# Reading an antibody interface on an acyl carrier protein

The target is an acyl carrier protein from Actinomycetes, or possibly one domain of it. Such proteins shuttle growing acyl chains between enzymes.

Target sequence: MNVHQATALFRRVLENPEVTAESDFFDAGGDSLLATRVLSAVARDHGVELTFEDFLLAPTPATLAGAVSAGAVSGGAVSGGAVPTGAVSGGAVSAGAVSDGAVSGGPR

The binder is an antibody Fv, a heavy-chain and a light-chain variable domain.

Starting binder: VH: QVQLQESGPGLVKPSETLSLTCSISGVSIRFYVWSWIRQSPGKGLEWIGYIDVEGSADYNPSLKSRLTISVDTSKNQFSLKITSVTAADTAVYYCASDTGITEDDGGYWGQGTPVTVSS VL: EIVLTQSPATLSVSPGGRASLSCRASQSIQNSLSWYQQKPGQAPRLVIYGASNRATDISPRFSGSRSGTDFNLTISRMQSGDFAVYFCQQTNTDPYTFGQGTKLEIK

Structure prediction before any mutation:
Amino acid sequence: MNVHQATALFRRVLENPEVTAESDFFDAGGDSLLATRVLSAVARDHGVELTFEDFLLAPTPATLAGAVSAGAVSGGAVSGGAVPTGAVSGGAVSAGAVSDGAVSGGPR
Amino acid sequence: QVQLQESGPGLVKPSETLSLTCSISGVSIRFYVWSWIRQSPGKGLEWIGYIDVEGSADYNPSLKSRLTISVDTSKNQFSLKITSVTAADTAVYYCASDTGITEDDGGYWGQGTPVTVSS
Amino acid sequence: EIVLTQSPATLSVSPGGRASLSCRASQSIQNSLSWYQQKPGQAPRLVIYGASNRATDISPRFSGSRSGTDFNLTISRMQSGDFAVYFCQQTNTDPYTFGQGTKLEIK
């Protein structure tokens, strides 16, 4: 998940077209019910199961994108198998977390 | 219903600029990340780039030096320009949304517009 | 750049049969893989997203799966409308890339 995808996700879940990459989910009209929709979408689309507490640490599109990328590397990957490798891209930057073991090149 | 429609000239001369517009209806452009994709008989499907409505764009490195993708939120449109075109730019051009993040799953595509680069 | 290698290039299946199409990524892409169906003269149509989630109005005869960097699309009880070219796409890492396609044709 990159930051653009995370921003668009917040906009759709909150029905708020003014959300930016730095918008706080709760300041932008979010609540715990809407937060579970975000977490469910992340789990469905990226295979990363973040807790509500994880989301509270990452309540912006930018920080969510980073947390999803980090979760995919560190063991949030439900797809299992080999150690997760690959590039982890945190939003508009390639945020550093390794998916599937060996880290794909570039920033994560 | 969400609909995307590409428009622009179907014939472009070599060395000139290819210019296309995607018109979006049924959803605000602000709710998705938007891409240009092209398809040619020799190269298959090729992602060109994407843009969000804050004007942040990212481009396929193979084309980056010749590309501009821009957005006009007031018209609910985004556009593609490719400069210095050659026969290798002959393709069907599609605009599309990103996929699969909410209940509506996204993944909307236009019908495609053929562009030929020829003298 | 992440290379997606589809196999086979062409797959012949009898109506009512089962098809299994493969897409292998050159490195990890997590679940960020989509499958598209394309019929002649038409735009690609989303079938599967997030490796295993069916798109809206897609028959449960379509199933996607992942094992590491190997992804499969399975179509059971093949119908006439299922014979098409299928592409995989990754959206984990820029630039986004497509596989070269698998043509699913009537045997």
């Amino acid at each position: 998940m990159n930051v653009h995808q995370a921003t668009a996700l917040f906009r759709r879940v909150l029905e708020n077209p003014e959300v930016t990459a730095e918008s706080d989910f709760f300041d932008a009209g979010g609540d715990s019910l809407l937060a579970t929709r975000v977490l469910s979408a992340v789990a469905r689309d990226h295979g990363v199961e973040l807790t509500f507490e994880d989301f509270l640490l990452a309540p912006t599109p930018a920080t969510l994108a980073g947390a999803v990328s980090a979760g995919a590397v560190s063991g949030g990957a439900v797809s299992g198998g080999a150690v997760p490798t690959g590039a982890v891209s945190g939003g508009a930057v390639s945020a550093g977390a390794v998916s599937d073991g060996a880290v794909s090149g570039g920033p994560r | 219903q969400v609909q995307l429609q590409e428009s622009g000239p179907g014939l472009v001369k070599p060395s000139e600029t290819l210019s296309l517009t995607c018109s979006i209806s049924g959803v605000s452009i602000r709710f998705y990340v938007w891409s240009w994709i092209r398809q040619s008989p020799g190269k298959g499907l090729e992602w060109i780039g994407y843009i969000d409505v804050e004007g942040s764009a990212d481009y396929n490195p193979s084309l980056k030096s010749r590309l501009t993708i821009s957005v006009d939120t007031s018209k609910n449109q985004f556009s593609l320009k490719i400069t210095s075109v050659t026969a290798a730019d002959t393709a069907v051009y599609y605009c599309a949304s990103d996929t699969g993040i909410t209940e509506d799953d996204g993944g909307y595509w236009g019908q495609g517009t053929p562009v030929t680069v020829s003298s | 750049e992440i290379v997606l290698t589809q196999s086979p290039a062409t797959l012949s299946v009898s109506p009512g049969g089962r098809a299994s199409l493969s897409c292998r990524a050159s490195q990890s892409i997590q679940n960020s893989l989509s499958w598209y169906q394309q019929k002649p003269g038409q735009a690609p149509r989303l079938v599967i997203y997030g490796a295993s989630n069916r798109a809206t109005d897609i028959s449960p005869r379509f199933s996607g799966s992942r094992s590491g960097t190997d992804f499969n699309l399975t179509i059971s009880r093949m119908q006439s409308g299922d014979f098409a070219v299928y592409f995989c796409q990754q959206t984990n890492t820029d630039p986004y890339t497509f596989g070269q396609g698998t043509k699913l044709e009537i045997k």

Residues are numbered sequentially along each chain shown. Nothing here was tested for binding: the structures and the effects alike are computed by a prediction model.

The site centers on the target's first helix, from His4 to Val13. Beside it lie the loop from Glu15 to Glu18, the stretch from Arg37 to Gly47, and Ala72 and Val73. Several arginines give it positive charge, broken up by acids and small greasy patches. Each variant below is compared with the baseline, the best design so far.

## The heavy-chain loops and the light-chain flank

Problem: Heavy-chain Glu103, in CDR-H3, only grazes the target's Arg37. I'm worried aspartate in place of Glu103 might wreck binding. Should I be?

Solution: No, it is predicted to enhance binding, and by a large margin, so this variant becomes the baseline. Asp103 forms a salt bridge with Arg37. The shorter acid probably places its charge better. Heavy-chain Arg30 and light-chain Gln30 also gain hydrogen bonds to the backbones of Pro17 and Ala72.

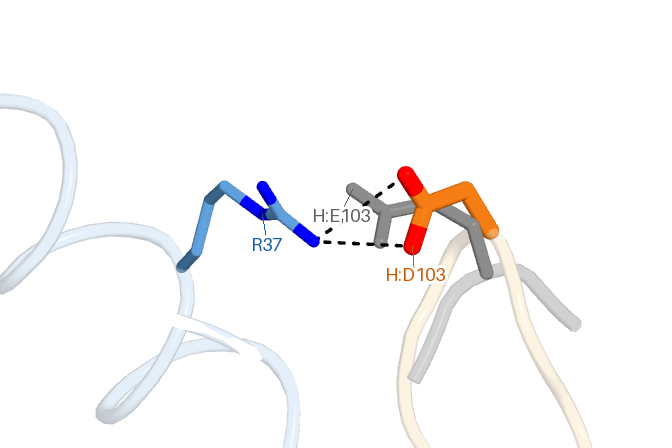
Heavy-chain aspartate (orange) in place of Glu103 (gray), with the target's Arg37 in blue. Only one of the repeated predictions is pictured each time, with dashes for its possible hydrogen bonds; the text goes by what most predictions agree on, which may be fewer bonds.

Problem: In CDR-H1, heavy-chain Arg30 contacts Arg11 and Pro17, while Phe31 lies against Arg11, Arg12, Glu15 and Pro17. I'm tempted to drop the variant with serine in place of Arg30 and glycine in place of Phe31. Would that mean missing a better binder?

Solution: No, drop it; predicted binding declines sharply and the baseline stays. Ser30 still touches Pro17, but Gly31 only skims Ala8 and Arg12. New Tyr32 and Thr102 contacts with Arg12 don't compensate. Losing the large aromatic ring is a likely factor, though the two swaps can't be separated.

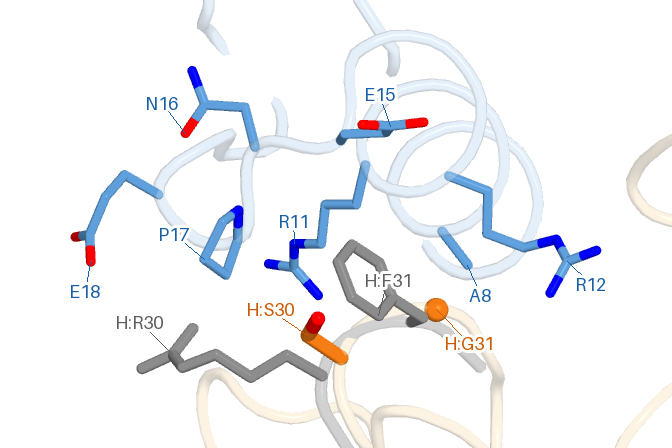
Heavy-chain serine in place of Arg30 and glycine in place of Phe31, near the target's Arg11, Arg12, Glu15 and Pro17.

Problem: Light-chain Asn31, in CDR-L1, rests on His46, and light-chain Tyr96, in CDR-L3, hydrogen-bonds to Gln5. Would aspartate in place of Asn31 plus valine in place of Tyr96 tighten or loosen the grip on the target?

Solution: Loosen it, by a wide margin in the prediction; the baseline stays. The model can't place this variant confidently, so its contacts can't be read. Valine's inability to hydrogen-bond through its side chain may contribute, but the pair hides each swap's share.

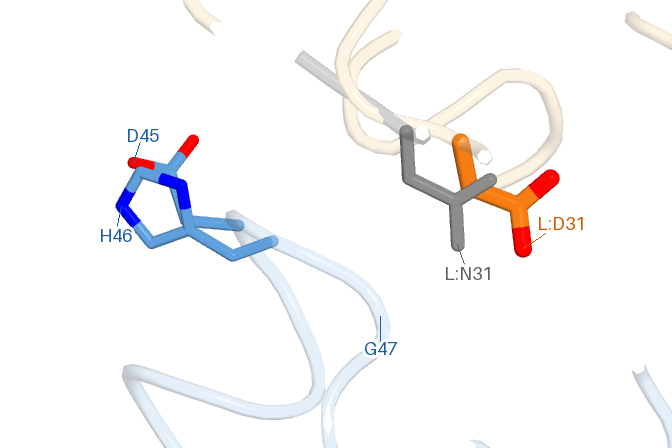
Light-chain aspartate in place of Asn31, laid onto the baseline pose near the target's Asp45, His46 and Gly47.

## Position 103 and the CDR-H2 face

Problem: Heavy-chain Asp103 holds its salt bridge with Arg37. Is threonine in place of Asp103 a gain-of-affinity substitution?

Solution: No, it greatly reduces predicted affinity, and aspartate stays. Thr103 makes only slight contact with Arg12, Ala41 and Arg44. The likely reason is charge: threonine has none to pair with Arg37.

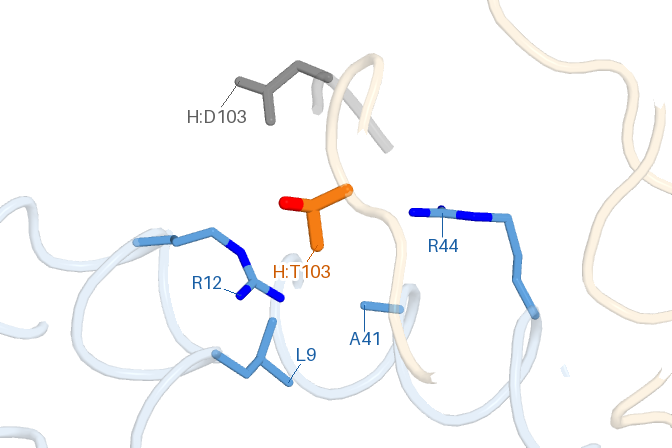
Heavy-chain threonine in place of Asp103, with the baseline binder laid onto the new pose, near the target's Arg12, Ala41 and Arg44.

Problem: Heavy-chain Ser56, in CDR-H2, hydrogen-bonds to His4, and light-chain Gly50, in CDR-L2, brushes Arg44 and Asp45. I'm worried histidine in place of Ser56 together with aspartate in place of Gly50 might wreck binding. Should I be?

Solution: Yes, binding is predicted to worsen greatly, and the baseline stays. The model finds no reliable arrangement for this variant. The contacts therefore don't explain the result, and neither swap can be singled out.

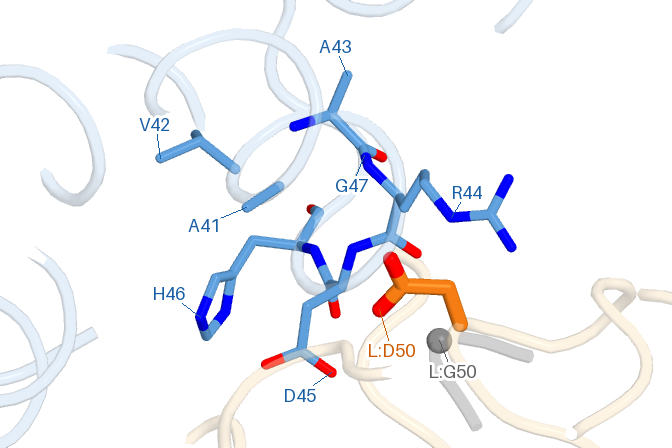
Light-chain aspartate in place of Gly50, laid onto the baseline pose near the target's Arg44 and Asp45.

Problem: Heavy-chain Asp52, also in CDR-H2, both hydrogen-bonds to His4 and sits against it. I'm tempted to drop histidine in place of Asp52 from the panel. Would that mean missing a better binder?

Solution: No, drop it; predicted binding falls far below the baseline, which stays. His52 still covers His4 and reaches Thr7, and Ser56 now touches His4 too, but the hydrogen bond from position 52 is gone. Charge may matter here: an acid gives way to a ring that can turn positive beside another histidine.

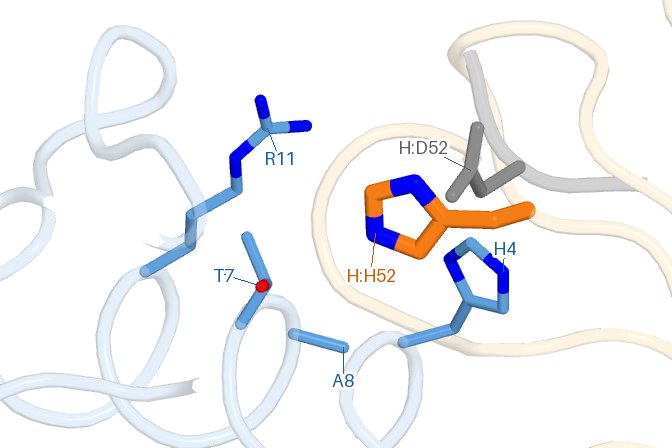
Heavy-chain histidine in place of Asp52, near the target's His4 and Thr7.

## Between CDR-H1, CDR-H3 and CDR-L2

Problem: Heavy-chain Tyr32, in CDR-H1, lies against Arg12. Would glutamine in place of Tyr32 tighten or loosen the grip on the target?

Solution: Loosen it, the model predicts; the baseline stays. Gln32 merely skims Ala8, and the pose shifts. The salt bridges from heavy-chain Glu54 to Arg11 and from Asp103 to Arg37 both disappear. Glutamine probably can't replace the broad aromatic surface over Arg12.

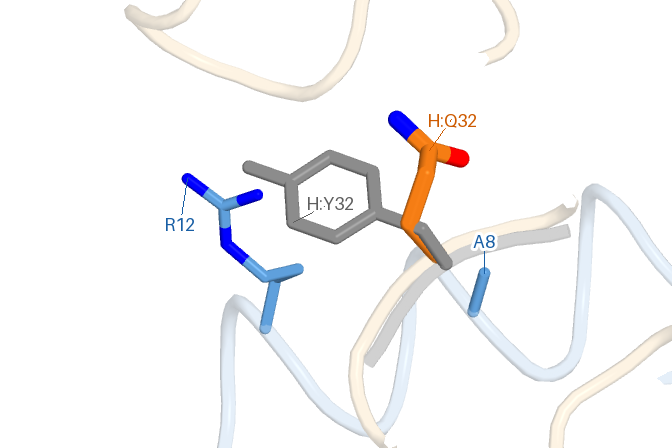
Heavy-chain glutamine in place of Tyr32, near the target's Ala8 and Arg12.

Problem: The same Tyr32 can be cut back further. Is serine in place of Tyr32 a gain-of-affinity substitution?

Solution: No, it reduces predicted affinity by a large margin, and tyrosine stays. Ser32 has only faint contact with Ala8. The pose shifts again, and the hydrogen bonds from heavy-chain Arg30 to Pro17 and light-chain Gln30 to Ala72 are lost. Again, the missing aromatic ring is the likely cause.

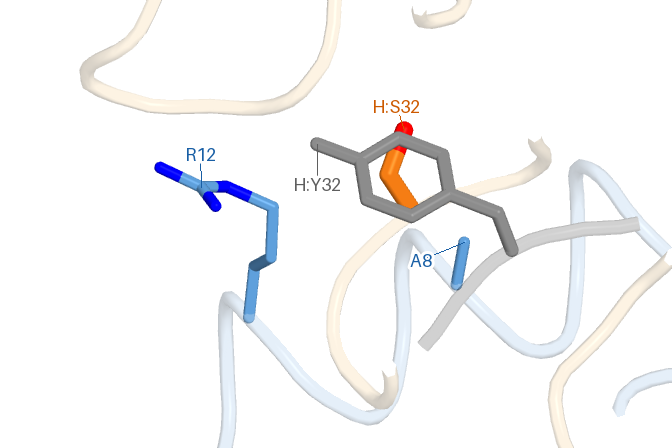
Heavy-chain serine in place of Tyr32, near the target's Ala8 and Arg12.

Problem: Heavy-chain Ile101, in CDR-H3, nestles against Leu9. I'm worried tryptophan in place of Ile101 might wreck binding. Should I be?

Solution: Yes, binding is predicted to worsen greatly, so isoleucine stays. Yet Trp101 touches more of the target: Met1, Gln5, Leu9, Arg12, Ala41, Asp45 and His46. Its own contacts don't explain the loss. Its bulk may disturb the surroundings, since the Arg30 and Gln30 hydrogen bonds to Pro17 and Ala72 vanish.

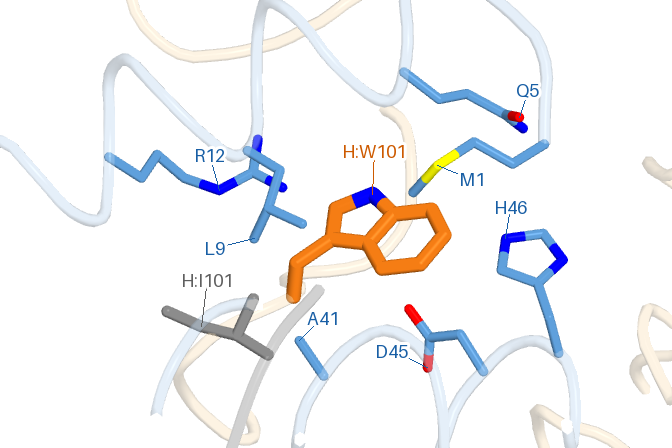
Heavy-chain tryptophan in place of Ile101, near the target's Gln5, Leu9, Arg12 and His46.

Problem: Light-chain Gly50 grazes Arg44 and Asp45. I'm tempted to drop valine in place of Gly50. Would that mean missing a better binder?

Solution: No, drop it; binding is predicted to decline, and glycine stays. Val50 presses on Arg44 and Asp45, but the pose shifts and light-chain Ser32 loses its hydrogen bond to His46. A greasy side chain is probably a poor match for two charged neighbors.

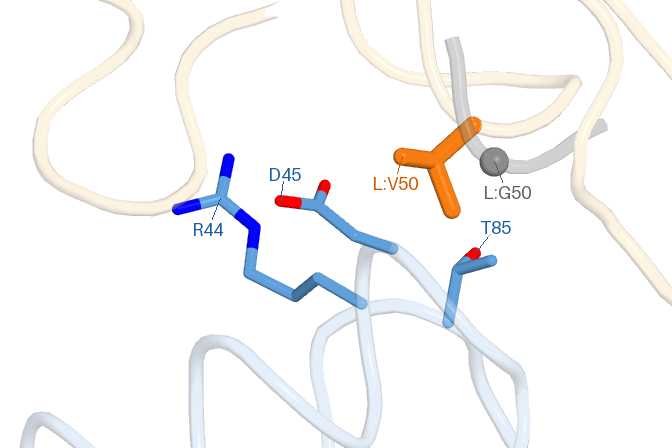
Light-chain valine in place of Gly50, near the target's Arg44 and Asp45.

## Position 100 in CDR-H3

Problem: Heavy-chain Gly100 comes close to Asp45 without much contact. Would isoleucine in place of Gly100 tighten or loosen the grip on the target?

Solution: Tighten it, according to the prediction, and this variant becomes the baseline. Ile100 covers Gln5 and Asp45, and its backbone hydrogen-bonds to Arg12. The pose shifts, and light-chain Gln30 loses its bond to Ala72. The added side-chain surface is a plausible source of the gain.

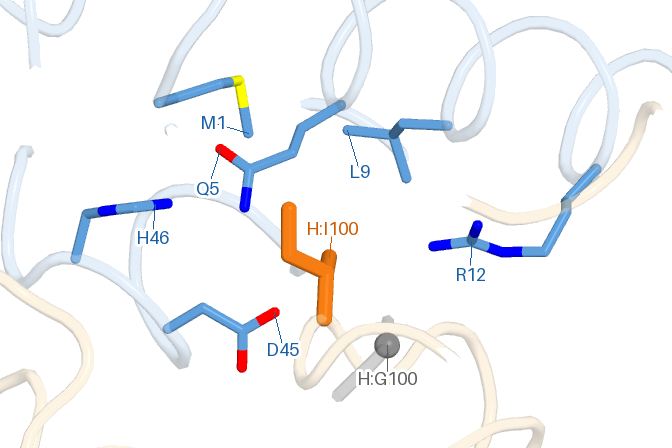
Heavy-chain isoleucine in place of Gly100, with the earlier binder laid onto the new pose, near the target's Gln5, Arg12 and Asp45.

Problem: In this baseline, Ile100 has the contacts just described, and heavy-chain Asp103 only brushes Arg37. Is lysine in place of Ile100, combined with serine in place of Asp103, a gain-of-affinity substitution?

Solution: No, it sharply reduces predicted affinity, and the baseline stays. The model gives no trustworthy placement for the variant. Losing the acid at 103 may contribute, as it did with threonine, but lysine's share remains unknown.

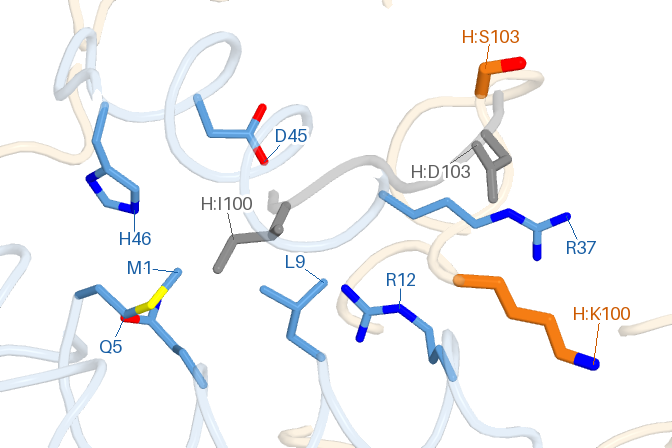
Heavy-chain lysine in place of Ile100 and serine in place of Asp103, laid onto the baseline pose near the target's Gln5, Arg12, Arg37 and Asp45.

## CDR-H2 over the first helix

Problem: Heavy-chain Asp52 hydrogen-bonds to His4 and rests on it, while Ser56 now makes only light contact there. I'm worried leucine in place of Asp52 plus aspartate in place of Ser56 might wreck binding. Should I be?

Solution: No, the pair is predicted to enhance binding, and it becomes the baseline. Leu52 spreads over His4, Thr7, Ala8 and Arg11, and the backbone of Asp56 hydrogen-bonds to His4. The pose shifts: Val53 gains a backbone bond to Arg11, while Glu54 loses its salt bridge there and sits near Glu18. Leucine's greasy surface likely helps, but the swaps aren't separated.

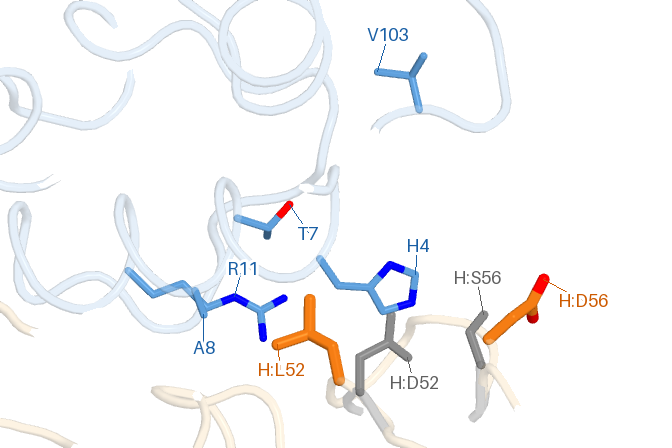
Heavy-chain leucine in place of Asp52 and aspartate in place of Ser56, near the target's His4, Thr7, Ala8 and Arg11.

## CDR-H3 and the light-chain loops

Problem: Heavy-chain Asp105, in CDR-H3, has no lasting contact with the target. I'm tempted to drop methionine in place of Asp105. Would that mean missing a better binder?

Solution: No, it is predicted to bind about the same, and the baseline stays. Met105 finds no lasting contact either, which probably explains the small effect, although light-chain Asn31 loses its hold on His46.

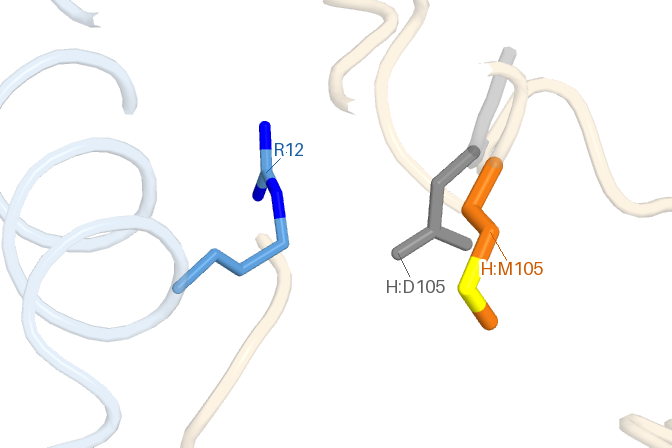
Heavy-chain methionine in place of Asp105, near the target's Arg12.

Problem: Light-chain Thr93, in CDR-L3, also lacks a stable target contact. Would aspartate in place of Thr93 tighten or loosen the grip on the target?

Solution: Neither, likely; predicted binding is about level, and the baseline stays. Asp93 makes no stable contact, so its new charge probably has little to act on.

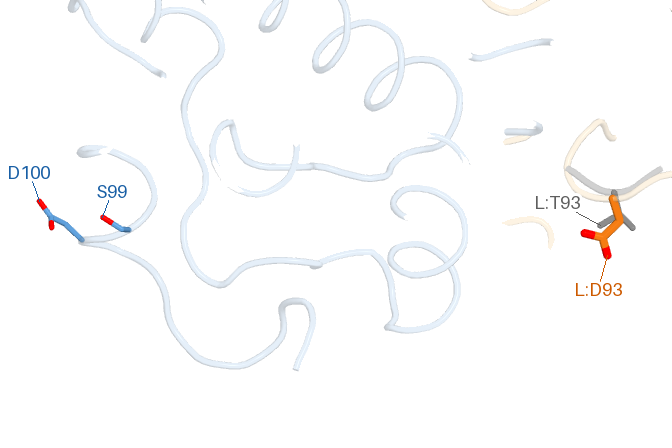
Light-chain aspartate in place of Thr93, near the target's Ser99 and Asp100.

Problem: Light-chain Ser28, in CDR-L1, has no steady partner on the target. Is threonine in place of Ser28 a gain-of-affinity substitution?

Solution: No, predicted affinity is essentially unchanged, and the baseline stays. Thr28 gains no steady partner, and Asn31 again loses contact with His46. The two side chains are similar in size and polarity, which fits the small effect.

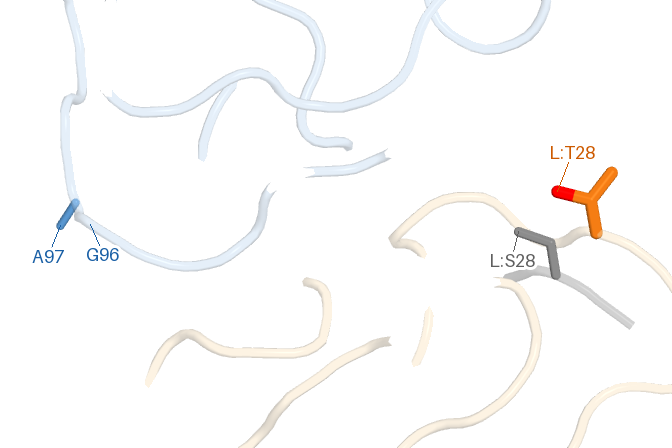
Light-chain threonine in place of Ser28, near the target's Gly96 and Ala97.

## CDR-H1 and CDR-L3

Problem: Heavy-chain Arg30 pairs with Glu18, hydrogen-bonds to Pro17's backbone, and bonds to Arg11 through its own backbone. Light-chain Tyr96 hydrogen-bonds to Asn2 and Gln5. I'm worried alanine in place of Arg30 plus serine in place of Tyr96 might wreck binding. Should I be?

Solution: Yes, binding is predicted to worsen, and the baseline stays. Ala30 keeps only the backbone bond to Arg11, and Ser96 has no steady contact. The pose shifts, and a regained salt bridge between Glu54 and Arg11 doesn't rescue it. Losing Arg30's charge near Glu18 may matter, but the shares can't be split.

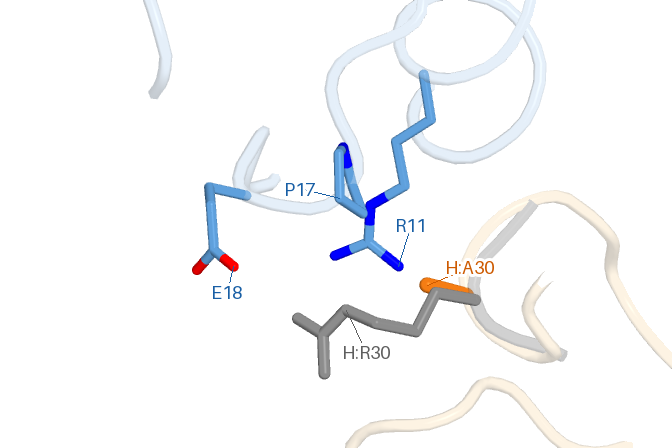
Heavy-chain alanine in place of Arg30, near the target's Arg11, Pro17 and Glu18.

The overall best design carries four heavy-chain swaps: Asp103, Ile100, Leu52 and Asp56. It is predicted to bind far better than the start.

Final binder: VH: QVQLQESGPGLVKPSETLSLTCSISGVSIRFYVWSWIRQSPGKGLEWIGYILVEGDADYNPSLKSRLTISVDTSKNQFSLKITSVTAADTAVYYCASDTIITDDDGGYWGQGTPVTVSS VL: EIVLTQSPATLSVSPGGRASLSCRASQSIQNSLSWYQQKPGQAPRLVIYGASNRATDISPRFSGSRSGTDFNLTISRMQSGDFAVYFCQQTNTDPYTFGQGTKLEIK

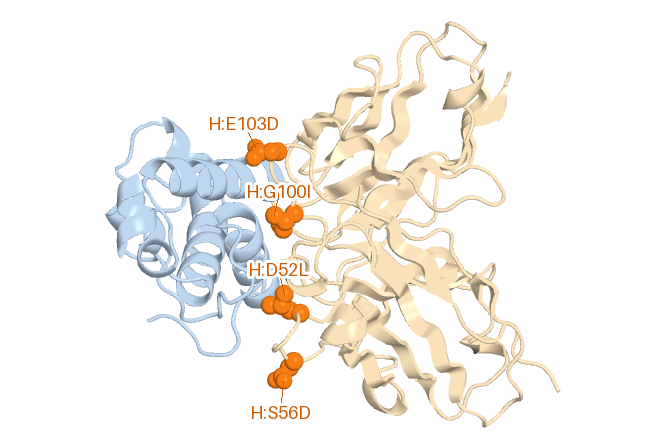
The whole final complex, target pale blue and binder pale orange, with the side chains that differ from the start as orange spheres.

## What this target wants from a binder

The predictions favor a heavy-chain-led interface. At 103, they favor aspartate facing Arg37; glutamate and threonine both fare far worse. At 32, they favor tyrosine's aromatic ring over Arg12, with glutamine and serine both falling short. Medium-sized greasy side chains suit CDR-H3: isoleucine beats glycine at 100, and isoleucine beats the bulkier tryptophan at 101.

Over His4, leucine at 52 with aspartate at 56 is favored as a pair, while histidine at 52 is not. Arg30 and Phe31 in the heavy chain, and Asn31 and Tyr96 in the light chain, look worth keeping, but they were changed only in combinations, so their separate value is uncertain. Light-chain Gly50 is best left small: valine is predicted to hurt, and aspartate failed only alongside another swap.

Avoid removing the acid at 103 or the ring at 32, and don't equate more contact with better binding. Swaps at heavy-chain 105 and light-chain 93 and 28, away from steady contact, are predicted to change little.